An antibody Fv against a Bacteroidales HNH endonuclease

The binder covered a surface of an HNH endonuclease from Bacteroidales made up of the amino-terminal strand, an aromatic and acidic loop, a proline-rich stretch near the carboxyl terminus and the edge of a helix. All structures and binding effects here were computed rather than measured, and may be mistaken.

Target sequence: MAYFIKNLQEGSRPAPIGYSSWIDYWERKTGRNAPKCHKTGCYEFATDGAHVQLEYGWDEWYIVPLCHKCNMQRGQSFVVEGPLVPVNPNNSIRW

Starting binder: VH: EVKLVESEGGLVQPGSSMKFSCTASGFDFDDYAMAWVRQVPGKGLEWVANIRIFYGKTDYLDSLKSRFIISRDNAKNILYLQMSSLKSEDTATYYCARNNPAGLLDYWGQGTTLTVSS VL: DIVMTQSQKFMSTSVGDRVSVTCKASQNIKGYLAWYQQKPGQSPKALIYSASFRDSGVPDRFTGSGSGTDFTLTINNVQSEDLAYFCQQHYGNYLTFGGGTKLEIK

Numbering runs sequentially along each chain, without an antibody scheme. Residues called heavy or light belong to the binder.

Carrying heavy Phe54Thr, the binder was predicted to be no different in strength from the starting design. The CDR-H2 phenylalanine had rested on target Pro86, Val87 and Asn88, whereas threonine made a backbone hydrogen bond with target Glu60. Heavy Arg52 lost its salt bridge to Glu60, but other new hydrogen bonds may have compensated. The start remained the running best.

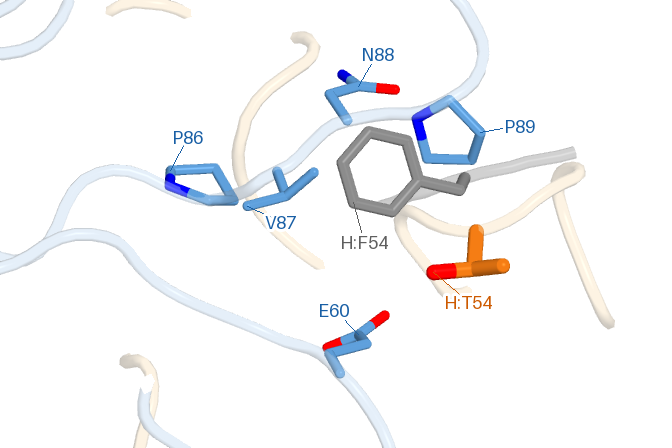
Heavy Phe54Thr near target Glu60 and Pro86 to Pro89, with the old side chain gray, the new one orange and target residues blue. Only one of the repeated predictions is pictured each time, with dashes for its possible hydrogen bonds; the discussion ignores those that don't recur across predictions.

Upon heavy Asn50Glu + light Lys30Met + light Phe53Tyr, the complex was predicted to form far less readily. The original residues had touched target Trp58, Tyr56, and Phe4 with Val79, respectively. The variant could not be placed reliably on the target, so contacts could not explain the loss.

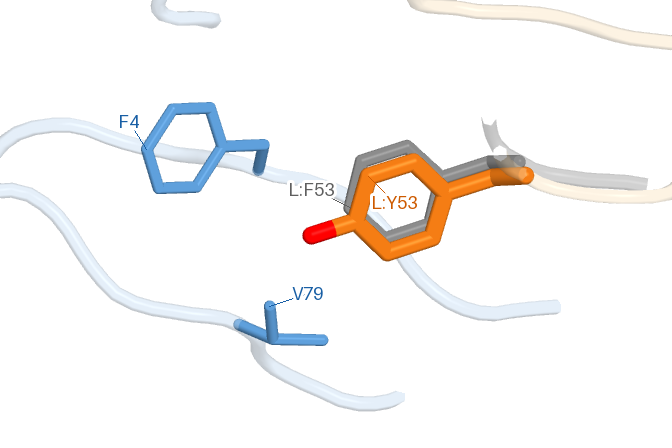
Light Phe53Tyr beside target Phe4 and Val79, with the variant laid onto the earlier design's pose.

The heavy Leu105Met variant was predicted to bind the target better, and became the running best. Neither side chain at this CDR-H3 position touched the target consistently, so any effect was presumably indirect.

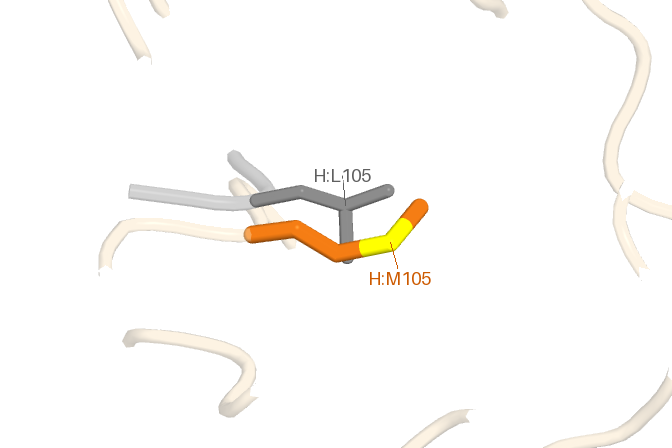
Heavy Leu105Met, with no target residue near enough to draw.

Carrying heavy Gly103Val + light Lys30Asp, the binder was modelled as stronger, and both substitutions were kept. Glycine had made no lasting contact, but valine lay against target Gly57 and Trp58. Light position 30 touched target Tyr56 before and after. Nonpolar surface beside the tryptophan was a plausible benefit, although neither substitution was tested alone.

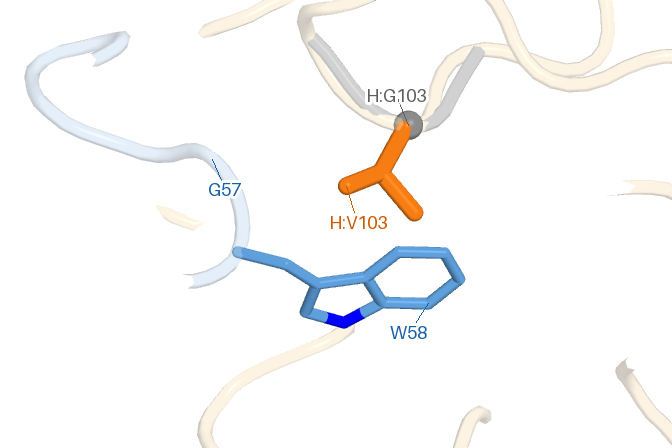
Heavy Gly103Val with target Gly57 and Trp58.

Upon light Ser50Lys, the modelled complex formed far less readily. The CDR-L2 serine had sat against target Tyr56, while lysine reached to target Phe4, and heavy Pro101 and Ala102 lost contact with target Leu54. A long, charged side chain probably fitted poorly among these aromatic residues.

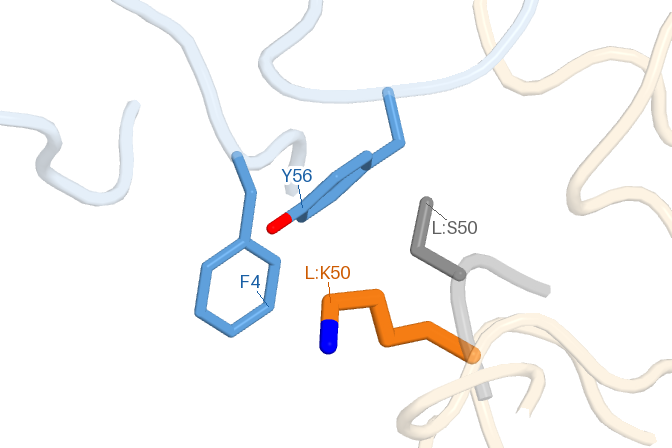
Light Ser50Lys with target Phe4 and Tyr56.

The heavy Asn99Val variant was expected to bind about as well as the running best, and was not kept. Both residues leaned on target Trp58, suggesting that this contact did not need the amide.

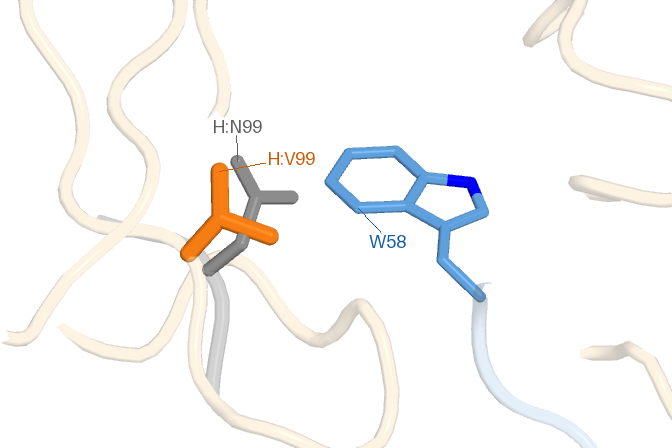
Heavy Asn99Val with target Trp58.

Carrying heavy Tyr55Arg + heavy Pro101Ala + light Gly92Met, the binder was predicted to be much weaker. Arginine gave up the tyrosine's hydrogen bond and packing with target Asn88. Proline had nestled among target Tyr3, Leu54, Tyr62 and Leu84, but the smaller alanine reached only Leu54 and Tyr62. Methionine lost glycine's faint contact with target Trp58. Any of these losses could have contributed.

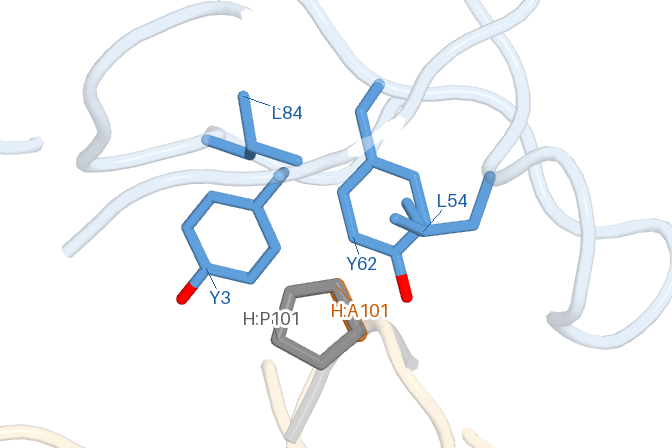
Heavy Pro101Ala among target Tyr3, Leu54, Tyr62 and Leu84.

Upon heavy Leu104Ala + light Tyr32Ser + light Leu95Ile, the complex was predicted to form more readily, and this became the running best. Heavy position 104 made no stable contact in either form. Light Ser32 replaced the tyrosine's packing on target Tyr56 with a hydrogen bond to its backbone. Light Ile95 settled against target Trp58, which leucine had only grazed, and light His90 gained a backbone hydrogen bond with Trp58. Together the substitutions may have seated this target loop more snugly.

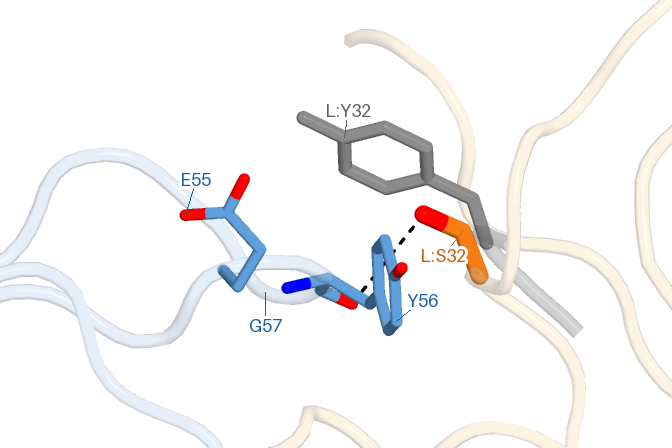
Light Tyr32Ser with target Glu55, Tyr56 and Gly57.

The heavy Asp28Gln + heavy Ala102Asn + light Gly31Thr variant was predicted to bind far worse. Glutamine lost the aspartate's marginal contact with target Lys29. Asparagine met target Tyr3, where alanine had brushed Leu54 and Tyr56, and light position 31 still only skimmed Tyr56. Light His90 lost its backbone hydrogen bond with target Trp58. A polar group beside the hydrophobic patch may have been costly, but the cause was not isolated.

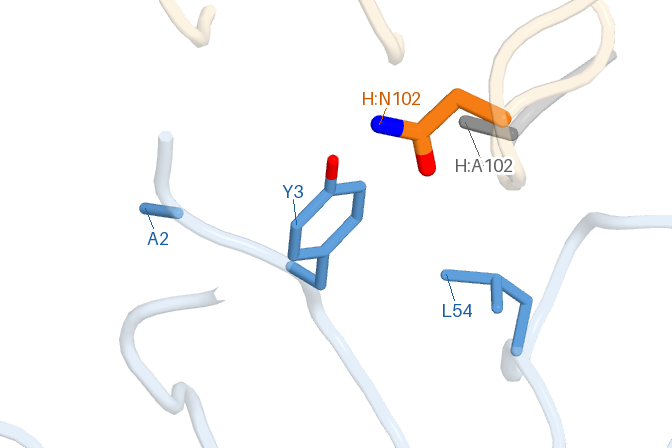
Heavy Ala102Asn with target Ala2, Tyr3 and Leu54.

Carrying heavy Ile53Tyr, the binder was modelled as weaker than the running best. Tyrosine kept the isoleucine's contacts with target Glu60 and Pro86 and added Asn88, but heavy Phe54 came away from target Pro86 and Val87. The larger ring apparently gained its contact at its neighbor's expense.

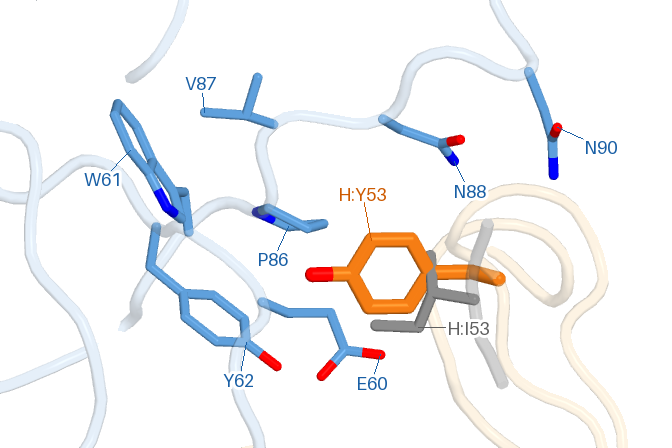
Heavy Ile53Tyr with target Glu60, Pro86, Val87 and Asn88.

Upon heavy Pro101Met + light Ser50Leu + light Ile95Leu, the computed complex formed much less readily. Methionine touched the same four target residues as proline, but light Leu50 reached target Tyr3 and Phe4, and light Leu95 let go of target Trp58. The binder shifted, and heavy Val103 left target Gly57 and Trp58. Extra bulk may have pushed it out of position.

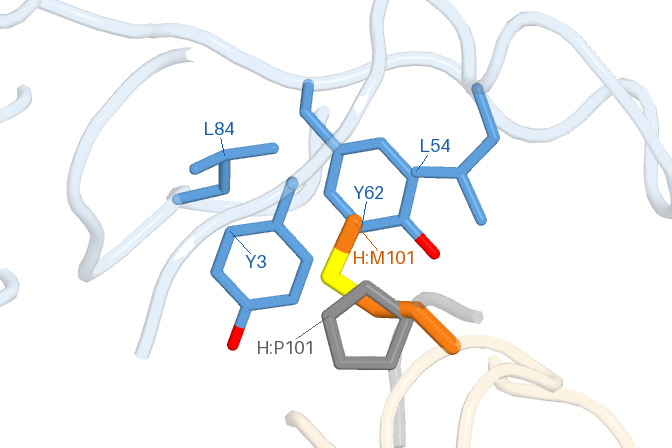
Heavy Pro101Met among target Tyr3, Leu54, Tyr62 and Leu84.

The heavy Arg52Tyr variant was expected to bind the target far worse. Tyrosine still lay against target Trp58 but could not replace the arginine's salt bridges to target Asp59 and Glu60. Light Ser32 also lost its hydrogen bond. This lone substitution suggested that positive charge facing the acidic pair mattered greatly.

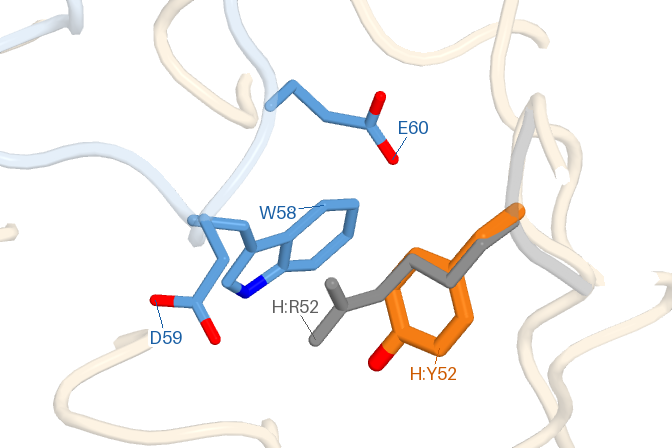
Heavy Arg52Tyr with target Trp58, Asp59 and Glu60.

Carrying light Asp30Gly + light Asp55Glu, the binder was predicted to be no stronger or weaker, and the running best stood. Glycine loosened the contact with target Tyr56, while either acid at light position 55 scarcely reached target Met1. Both positions seemed peripheral.

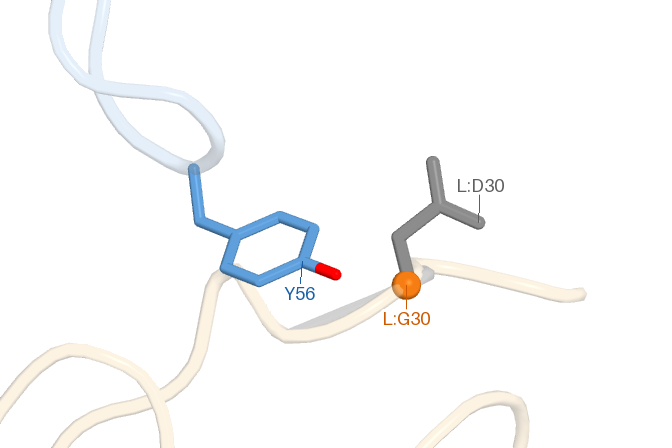
Light Asp30Gly with target Tyr56.

Upon heavy Phe54Gln, the complex was predicted to form less readily. Glutamine exchanged the ring's packing on target Pro86, Val87 and Asn88 for contacts with Glu60 and Pro89 and a hydrogen bond to the Val87 backbone. The heavy Arg52 bridge to Glu60 and the light Ser32 hydrogen bond disappeared. Since threonine had been tolerated in the starting design despite losing that bridge, neither the missing ring nor the bridge alone clearly explained the result.

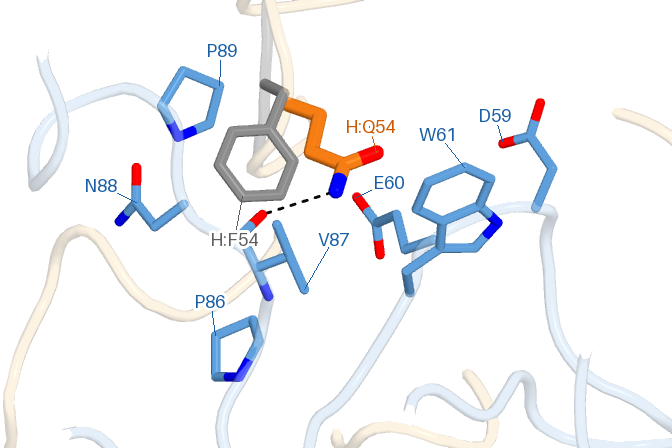
Heavy Phe54Gln with target Glu60 and Pro86 to Pro89.

The light Ser50Thr variant was modelled as binding about as well, and was not kept. Threonine pressed more closely on target Tyr56, while light Tyr49 lost target Met1 and light His90 lost its backbone hydrogen bond with Trp58. Unlike lysine, this small side chain appeared to fit.

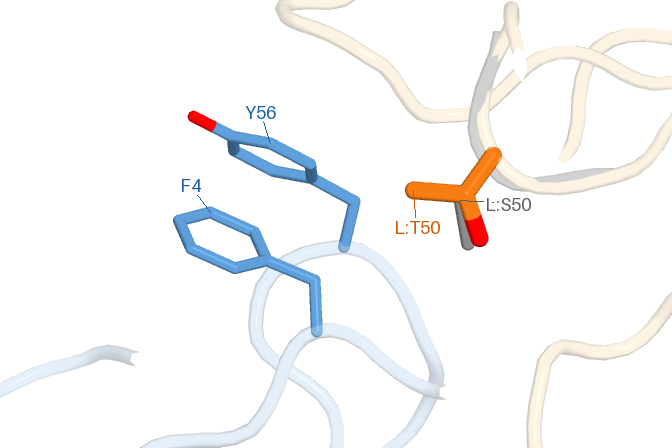
Light Ser50Thr with target Phe4 and Tyr56.

The best design overall carried heavy Gly103Val + Leu104Ala + Leu105Met and light Lys30Asp + Tyr32Ser + Leu95Ile. It was predicted to bind far better than the start, with a confidently modelled interface.

Final binder: VH: EVKLVESEGGLVQPGSSMKFSCTASGFDFDDYAMAWVRQVPGKGLEWVANIRIFYGKTDYLDSLKSRFIISRDNAKNILYLQMSSLKSEDTATYYCARNNPAVAMDYWGQGTTLTVSS VL: DIVMTQSQKFMSTSVGDRVSVTCKASQNIDGSLAWYQQKPGQSPKALIYSASFRDSGVPDRFTGSGSGTDFTLTINNVQSEDLAYFCQQHYGNYITFGGGTKLEIK

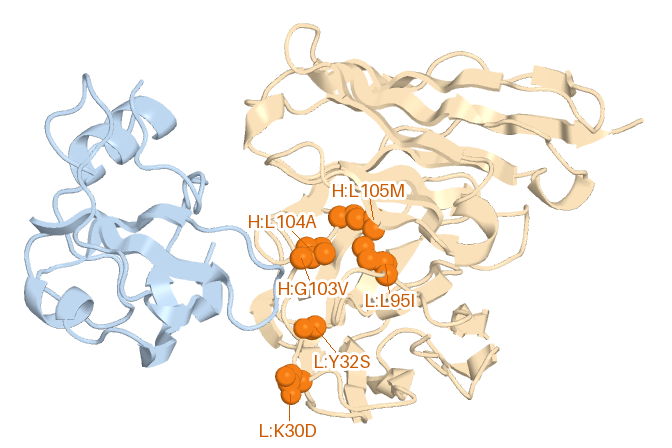
The whole final complex, with the target pale blue, the binder pale orange and side chains that differ from the start as orange spheres.

The predictions favored a close grip on the target loop from Tyr56 to Glu60. That meant arginine at heavy 52 for the acidic pair, branched nonpolar residues at heavy 103 and light 95 against Trp58, and backbone hydrogen bonds involving light Ser32, His90 and Gly92. Around this center, heavy Pro101 filled the target's hydrophobic patch, heavy Ile53, Phe54 and Tyr55 covered the proline-rich stretch, and heavy Asp31 paired with target Lys29. The aromatic light Tyr49 and Phe53 lay along the amino-terminal strand.

The predictions argued against removing the charge at heavy 52, placing a long side chain at light 50, or using tyrosine at heavy 53 or glutamine at heavy 54. Replacing heavy Pro101 also looked risky, although it was only tried alongside other substitutions.